Q: What does a nanobody do with a phenylalanine that sits in the open on a strand of its target? The target here is the phenylalanyl-tRNA synthetase subunit alpha from the Bacteroidota/Chlorobiota group, possibly just one domain of it; the enzyme loads phenylalanine onto its tRNA.
The target's sequence: MKKDIEFPQIENVFVTIAKNEEKDMWQVYLLNRHQEQLDTVMVTSKGYGKKGGKEQKTSVLRHMIPQIEPGEYALIEPIDQQVFHLNNEYWVSFFIKGQLYDKKYIFVPETIIQDNLSFIKELGMQGVLHQ
The starting nanobody's sequence: QVQLQESGGGLVQAGGSLRLSCAASGNISGIIAMGWYRQAPGKEREFVASILIGGKIYYADSVKGRFTISRDNAKNTVYLQMNSLKPEDTAVYYCAVVVLLDEEFFEVDRYWGQGTQVTVSS

Predicted complex (target, then binder):
Amino acid sequence: MKKDIEFPQIENVFVTIAKNEEKDMWQVYLLNRHQEQLDTVMVTSKGYGKKGGKEQKTSVLRHMIPQIEPGEYALIEPIDQQVFHLNNEYWVSFFIKGQLYDKKYIFVPETIIQDNLSFIKELGMQGVLHQ
Amino acid sequence: QVQLQESGGGLVQAGGSLRLSCAASGNISGIIAMGWYRQAPGKEREFVASILIGGKIYYADSVKGRFTISRDNAKNTVYLQMNSLKPEDTAVYYCAVVVLLDEEFFEVDRYWGQGTQVTVSS
Repeated sequence: MKKDIEFPQIENVFVTIAKNEEKDMWQVYLLNRHQEQLDTVMVTSKGYGKKGGKEQKTSVLRHMIPQIEPGEYALIEPIDQQVFHLNNEYWVSFFIKGQLYDKKYIFVPETIIQDNLSFIKELGMQGVLHQ
Repeated sequence: QVQLQESGGGLVQAGGSLRLSCAASGNISGIIAMGWYRQAPGKEREFVASILIGGKIYYADSVKGRFTISRDNAKNTVYLQMNSLKPEDTAVYYCAVVVLLDEEFFEVDRYWGQGTQVTVSS
């Protein structure tokens, strides 16, 4: 039987969906505002929900980023406004100082709206920051 | 799906040495990290050392300079050489592995050994 050990919750590692005004597109980024580097970052993204009463799902995409230094960020993928009505889920796993952490970030349908945008200084873009 | 067998614990006097071993077997192709944790009575389990698939090694501050982690990839075995042992090192030592279960979906999980007792007498 596997012992149930509570690991510390991860803080200051964020997923953001931000508008790139120069390219007229939305992009998903991982931000490392933690004070240690992230190693072996593994991201799985998927969308799911309903449209017109029918189930809708996107492809499952995966990304691996060897490391992200403190204060840095990485582009995960572009995202199309046409999927903002879905739940957009990002499962992220990484190591900090040799210990594994993971976190699920879910942008529910009404998350990516004008009223929720804020300036993301690392990117120089307006976006929604998911804690 | 992963079985871990620890060995090398025991009773030792302060200043002495022990070497712990942990052999992994079963569905081991997905192991991306191996390491050691310890738990003293009445305390939470704490990190001791780990070695990641790329070879990067980490130690808790309390053991740095005294403990050395190493790995034999051919045997899927991780070792912890513990030198200059102190009574404060007394604990059950657990081997831990992190396994990538599904590369397509990046399903990752942790497996623990049964633990081996290390007792350091003064």

A: It crowds greasy side chains around it. Counting straight along each chain as shown, that residue is the target's Phe95, and in the starting model the binder's Ile32, Ala33, Leu52 and Val98 all pack there. Beside it, the binder's Tyr58 and Lys56 reach the target's Asp39, while the long CDR3 loop lies along the target's Met42, Thr44, Arg62 and His63. All of this, structures and outcomes alike, is computed by a prediction model; no experiment has tested it.

Q: Take L52Y + R110L first. Leu52, in CDR2, packs on the target's Phe95 and Gly98; Arg110, late in CDR3, packs on the target's Phe7. After L52Y + R110L, is the binder predicted to bind the target more or less avidly?

A: Far less avidly, by the prediction, so the start remains the current lead. The model finds no trustworthy placement for either new side chain, so there are no new contacts to read. Tyr52 is bulkier and more polar than leucine, which may suit the spot by Phe95 poorly, but the two edits are not separated.

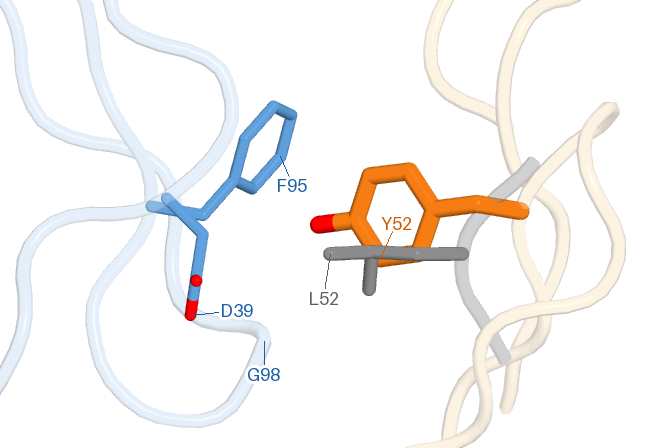
Close-up of L52Y, with the old side chain gray, the new one orange, and the target's Asp39, Phe95 and Gly98 blue. Each close-up shows one of several predicted models, with close polar atoms joined by dashes; a bond that most other predictions lack is treated as absent in the text.

Q: Next is E107R + R110Q, both in CDR3. Glu107 has no steady contact with the target, and Arg110 packs on Phe7. If it isn't too much trouble, could you let me know whether this pair is likely to hurt the interaction?

A: No, it should actually help, and the pair becomes the current lead. Arg107 still finds no steady partner in the model. Gln110 keeps Phe7 and adds a hydrogen bond from its backbone to the target's Lys2. Removing a positive charge near that lysine may contribute, though the credit belongs to the pair.

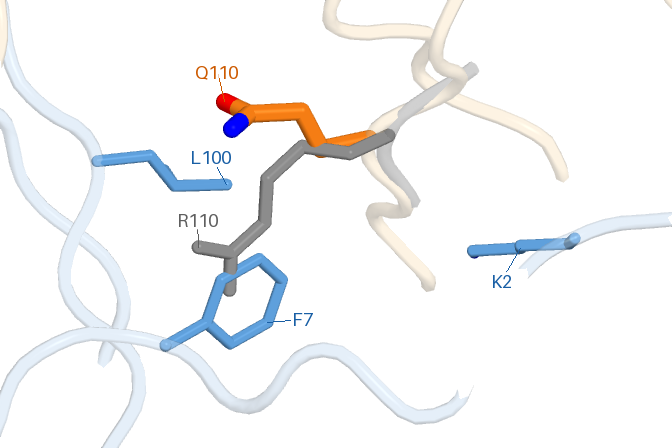
Close-up of R110Q beside the target's Lys2, Phe7 and Leu100.

Q: Now the middle of CDR3. Phe105 makes a backbone hydrogen bond to the target's Thr44 and packs on Val60; Phe106 packs on Met42, Arg62 and His63. If we introduced F105S + F106I, should we expect the binder to improve?

A: Yes, improvement is expected, and both edits are carried forward. The loop resettles: Ser105 makes a backbone hydrogen bond to Arg62, while Ile106 takes over the one to Thr44 and packs on Thr44, Lys46, Val60 and Trp91. Arg107 now packs on Trp91 too, though Asp109 loses its salt bridge with Lys2. A small residue at 105 may let its greasy neighbor settle, but the edits are not tested apart.

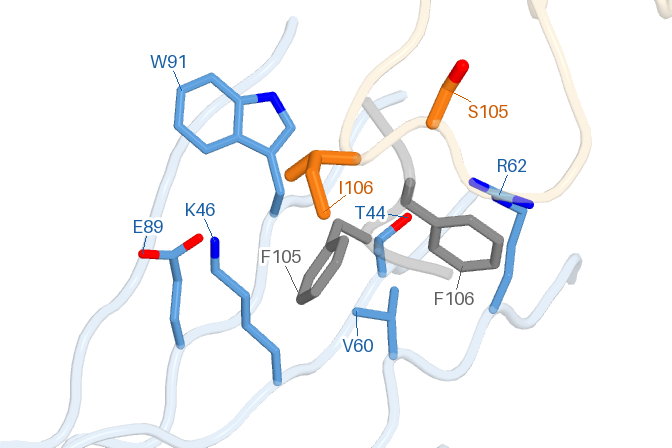
Close-up of F105S + F106I, the old binder laid onto the new pose, near the target's Thr44, Lys46, Val60, Arg62, Glu89 and Trp91.

Q: Three CDR3 edits at once: V98F + I106W + V108S. Val98 packs on the target's Phe95 and Leu100, Ile106 has the contacts you just described, and Val108 packs on Met42 and Leu100. Say what they do to the interaction with the target.

A: They are predicted to loosen it greatly, and the current lead stays. None of the three new side chains gets a dependable position in the model. Ser108 puts a polar group where valine met greasy partners, which may be part of the trouble; the share of each edit is unknown.

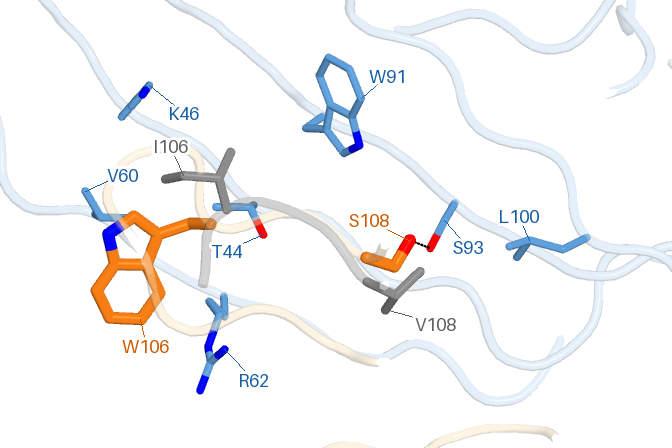
Close-up of I106W + V108S near the target's Thr44, Lys46, Val60, Arg62, Trp91, Ser93 and Leu100.

Q: Staying in CDR3, Leu100 packs on the target's Arg62, and Val108 on Met42 and Leu100. Hypothetically, would L100T + V108H make this binder worse at binding the target or better?

A: Much worse, according to the prediction, so neither edit is kept. Thr100 makes no steady contact, and His108 holds Met42 but lets go of the target's Leu100. Both replacements are more polar, which probably suits this greasy stretch less well.

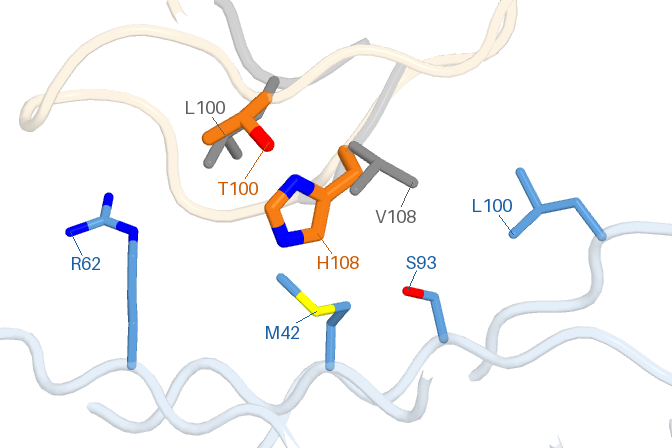
Close-up of L100T + V108H near the target's Met42, Arg62, Ser93 and Leu100.

Q: A33R + S105D pairs CDR1 with CDR3. Ala33 packs on the target's Phe95, and Ser105 makes its backbone hydrogen bond to Arg62. After this step, is the predicted binding more or less avid?

A: Far less avid, it seems, and the current lead is unchanged. Yet Arg33 still packs on Phe95, and its side chain gains a hydrogen bond to the backbone of Gly98. Asp105 loses the link to Arg62, despite its opposite charge. The contacts alone do not account for so large a predicted drop.

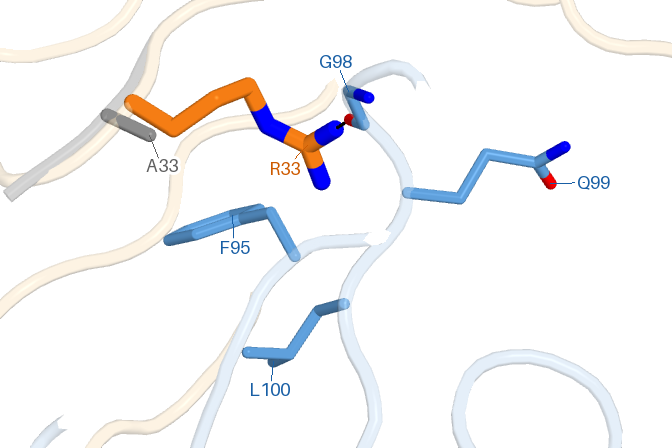
Close-up of A33R near the target's Phe95, Gly98, Gln99 and Leu100.

Q: Then L52W + I106V + R107L. Leu52 packs on Phe95; Ile106 sits among Thr44, Lys46, Val60 and Trp91, with its backbone bonded to Thr44; Arg107 packs on Trp91 and forms a salt bridge with the target's Asp102. Is this step likely to hurt the interaction?

A: Yes, it likely hurts it badly, and the lead stands. The model is too unsure of all three new residues for contacts to be listed. Trp52 is much larger than leucine and may crowd the area around Phe95, but three edits together leave the cause open.

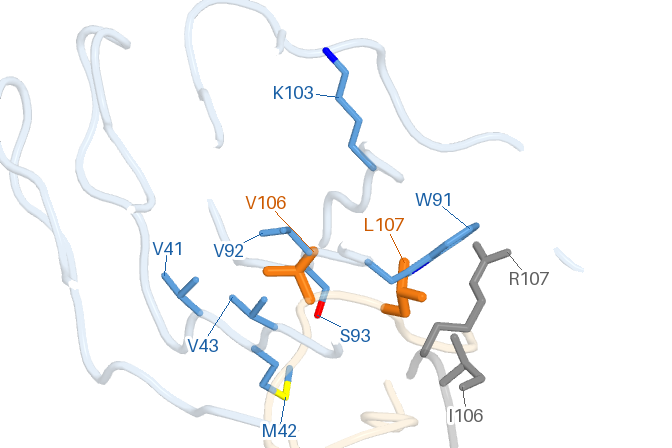
Close-up of I106V + R107L, laid onto the earlier design's pose, near the target's Val41, Met42, Val43, Trp91, Val92, Ser93 and Lys103.

Q: If we introduced I53G + R107E, should we expect the binder to improve? Ile53, in CDR2, only grazes the target's Thr40, while Arg107 holds Trp91 and Asp102.

A: No, expect a steep decline; the lead does not change. Neither new residue is placed with any certainty. Glu107 would bring a negative charge toward the negative Asp102, a likely source of repulsion, though the glycine may matter as well.

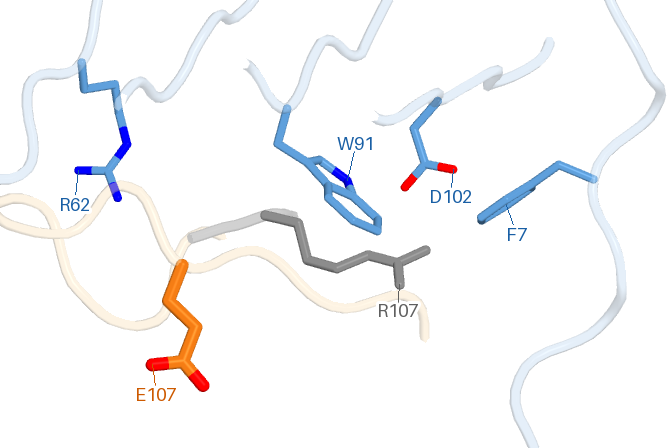
Close-up of R107E, laid onto the earlier design's pose, near the target's Phe7, Arg62, Trp91 and Asp102.

Q: Y58I + R107K returns to CDR2. Tyr58 hydrogen-bonds to the target's Asp39 and packs on Lys97 and Gly98; Arg107 is as before. Say what this does to the interaction.

A: It is predicted to weaken it severely, so the lead keeps both original residues. Again the model commits to no position for the new side chains. Isoleucine's side chain cannot hydrogen-bond to Asp39, which may explain part of the loss; the lysine at least keeps arginine's charge.

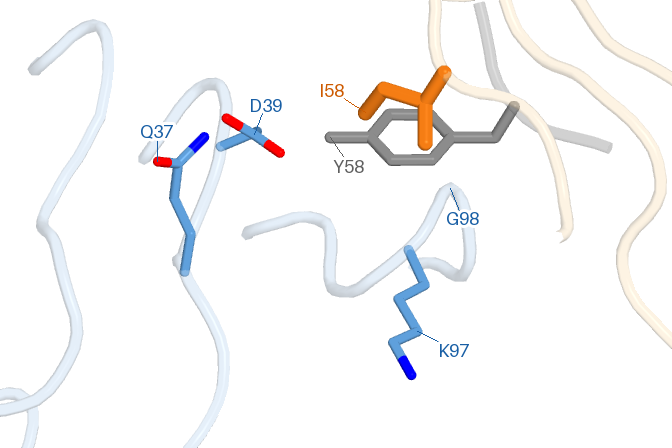
Close-up of Y58I near the target's Gln37, Asp39, Lys97 and Gly98.

Q: Hypothetically, would V98P + S105F make the binder worse or better? Val98 packs on Phe95 and Leu100, and Ser105 makes its backbone bond to Arg62.

A: Worse, the model suggests, though not drastically, and the lead holds. Pro98 keeps Phe95 but loses Leu100. Phe105 packs on the target's Lys46 and gives up the bond to Arg62, while Arg107 loses its salt bridge with Asp102. The bulk of Phe105 may disturb the loop, but proline could do so too.

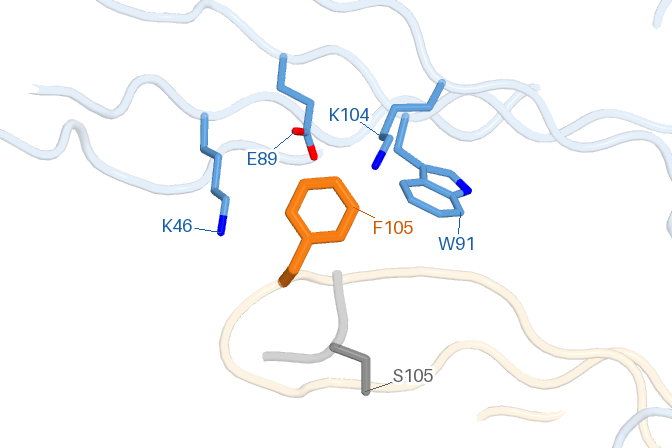
Close-up of S105F, the old binder laid onto the new pose, near the target's Lys46, Glu89, Trp91 and Lys104.

Q: What about S50K + Y58K + Y111R? The side chain of Ser50, in CDR2, hydrogen-bonds to the backbone of Gly98; Tyr58 holds Asp39, Lys97 and Gly98; Tyr111 hardly meets the target's Met1. Is the binder expected to hold the target more or less avidly?

A: Much less avidly, by the prediction, and nothing is carried forward. No reliable contacts emerge for the three new residues. Two added lysines near the target's own Lys97 probably repel it, although the edits are not isolated.

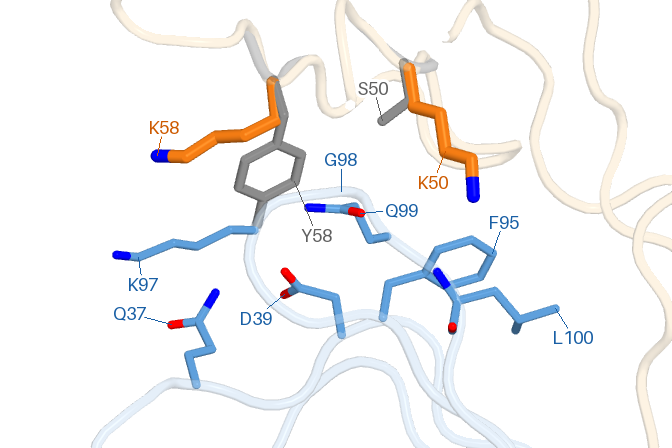
Close-up of S50K + Y58K, laid onto the earlier design's pose, near the target's Gln37, Asp39, Phe95, Lys97, Gly98, Gln99 and Leu100.

Q: Could you also say whether S105K + R107K + Y111V is likely to hurt the interaction? Ser105 bonds through its backbone to Arg62, Arg107 holds Trp91 and Asp102, and Tyr111 hardly meets Met1.

A: Yes, it likely hurts it, so the lead remains. Lys105 merely brushes Arg62, Lys107 keeps Trp91 but not the salt bridge, and Val111 finds nothing steady. Placing a positive lysine by the positive Arg62 is a plausible cause, among three edits.

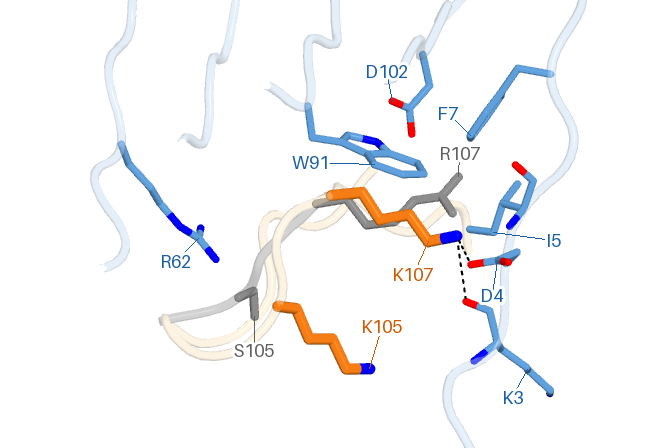
Close-up of S105K + R107K near the target's Lys3, Asp4, Ile5, Phe7, Arg62, Trp91 and Asp102.

Q: If we introduced S29F + I106F + D109K, should we expect improvement? Ser29, in CDR1, and Asp109 have no steady contact; Ile106 packs on Thr44, Lys46, Val60 and Trp91, with its backbone bonded to Thr44.

A: Yes, a large improvement is expected, and all three edits join the current lead. Phe106 keeps the backbone bond and now packs on Met42, Arg62, His63 and Met64. Arg107 trades its salt bridge with Asp102 for a backbone hydrogen bond to Thr44. Phe29 and Lys109 still touch nothing steadily. The broad aromatic ring at 106 is the visible gain, but the other two edits may also matter.

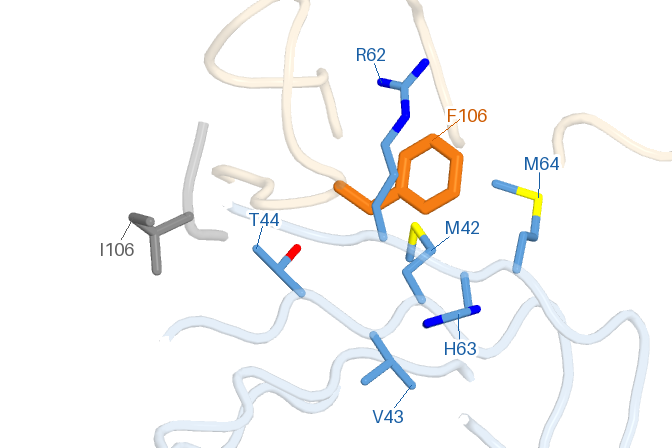
Close-up of I106F, the old binder laid onto the new pose, near the target's Met42, Val43, Thr44, Arg62, His63 and Met64.

Q: Say what Y58E + K109S does to the interaction. Tyr58 still bonds to Asp39 and packs on Lys97 and Gly98; Lys109 has no steady contact.

A: It is predicted to loosen it greatly, and the lead is kept. Glu58 still packs on Lys97 and Gly98 but loses the bond to Asp39, and Ser105 lets go of Arg62 and Thr44. Two negative charges, Glu58 and Asp39, probably repel; Ser109 touches nothing steadily either.

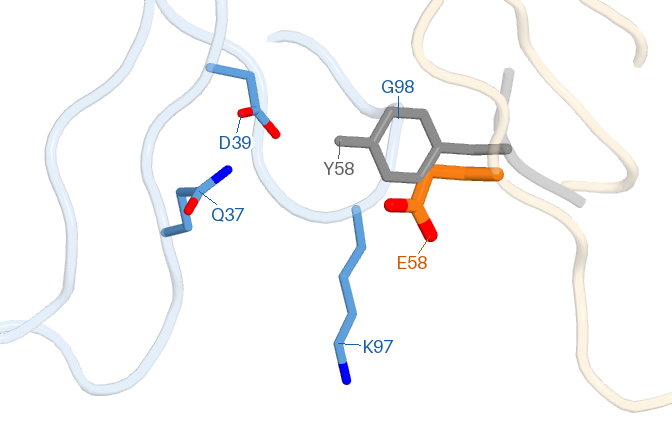
Close-up of Y58E near the target's Gln37, Asp39, Lys97 and Gly98.

Q: Hypothetically, would F106L + Q110R make the binder worse or better? Phe106 packs on Met42, Arg62, His63 and Met64 and bonds to Thr44; Gln110 just brushes Leu100.

A: Worse, the prediction says, so both edits are dropped. Leu106 keeps every one of those partners, and the side chain of Arg110 even gains a hydrogen bond to the backbone of Ile5. But the backbone bonds from Ser105 to Arg62 and from Arg107 to Thr44 disappear. Leucine offers less surface than phenylalanine, a possible but partial explanation.

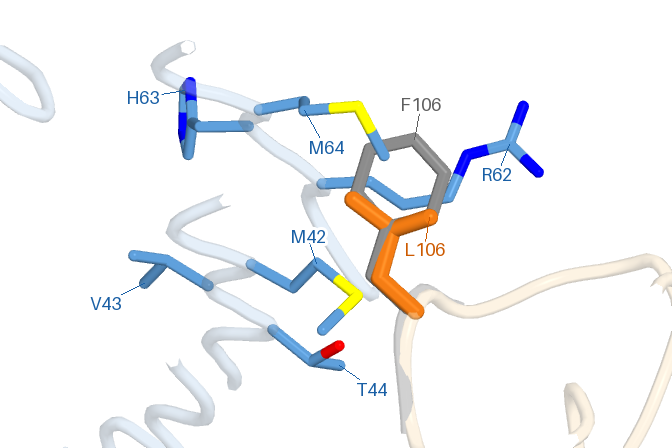
Close-up of F106L near the target's Met42, Val43, Thr44, Arg62, His63 and Met64.

Q: And E103G + S105T + F106L: is the predicted binding more or less avid? Glu103 and Ser105 both make backbone hydrogen bonds to Arg62, Ser105 also packs on Thr44, and Phe106 is as before.

A: Less avid, by the prediction, and the lead stands. Gly103 and Thr105 make no steady contact. Leu106 keeps Thr44 and Arg62 but loses Met42, His63 and Met64. The smaller side chain at 106 may cost surface, though the flexible glycine is an equal suspect.

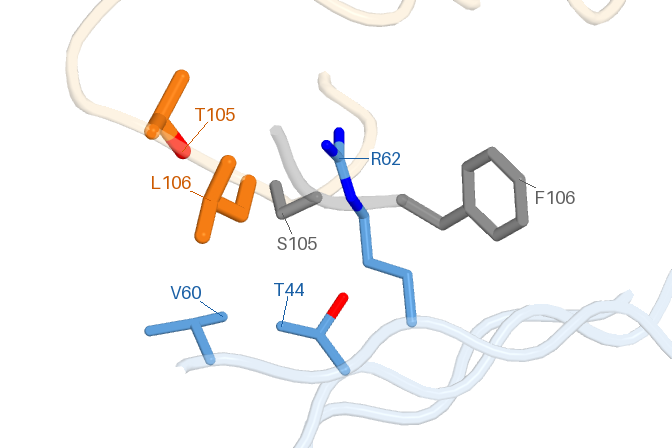
Close-up of S105T + F106L, the old binder laid onto the new pose, near the target's Thr44, Val60 and Arg62.

Q: Which design comes out on top, then?

A: The lead set by S29F + I106F + D109K, predicted to be far better than the start. Against the starting sequence it carries S29F, F105S, E107R, D109K and R110Q; position 106 has gone from phenylalanine to isoleucine and back.
The best design's sequence: QVQLQESGGGLVQAGGSLRLSCAASGNIFGIIAMGWYRQAPGKEREFVASILIGGKIYYADSVKGRFTISRDNAKNTVYLQMNSLKPEDTAVYYCAVVVLLDEESFRVKQYWGQGTQVTVSS

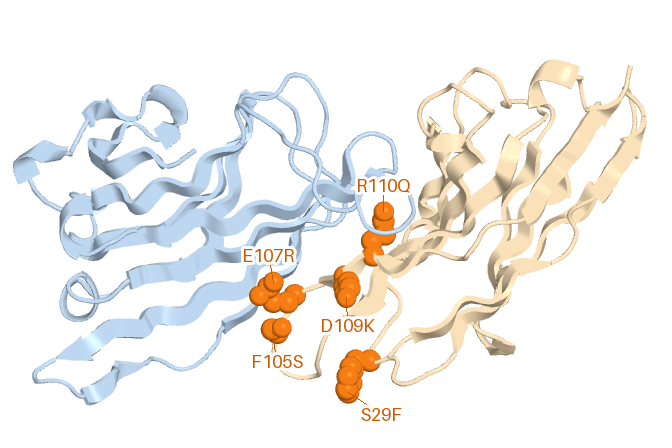
The whole final complex, target pale blue and binder pale orange, with the side chains that differ from the start as orange spheres.

Q: So what does this target want from a binder?

A: The predictions favor a greasy center with precise polar contacts around it. Around the target's Phe95, Met42 and Leu100, they favor modest hydrophobic residues: Ile32, Ala33, Leu52, Val98 and Val108. Every step that brings bulk to 52, or polarity to 108, is predicted to fare far worse, though always alongside other edits.

At the Asp39 edge, Tyr58 looks hard to replace: isoleucine, lysine and glutamate all come with large predicted losses. Lys56 complements Asp39's charge, and Ser50 suits the backbone of Gly98. Extra positive charge near Lys97 is best avoided.

In CDR3, position 106 favors phenylalanine once 105 is serine; leucine appears only in weaker combinations. Position 105 favors that small serine over aspartate, lysine, phenylalanine or threonine. At 107, arginine is the safest choice, although its salt bridge with Asp102 seems dispensable, since the best design lacks it. Gln110 looks preferable to arginine, with less certainty. Phe29 and Lys109 come with the best design, but their contacts do not show why, so their value stays open.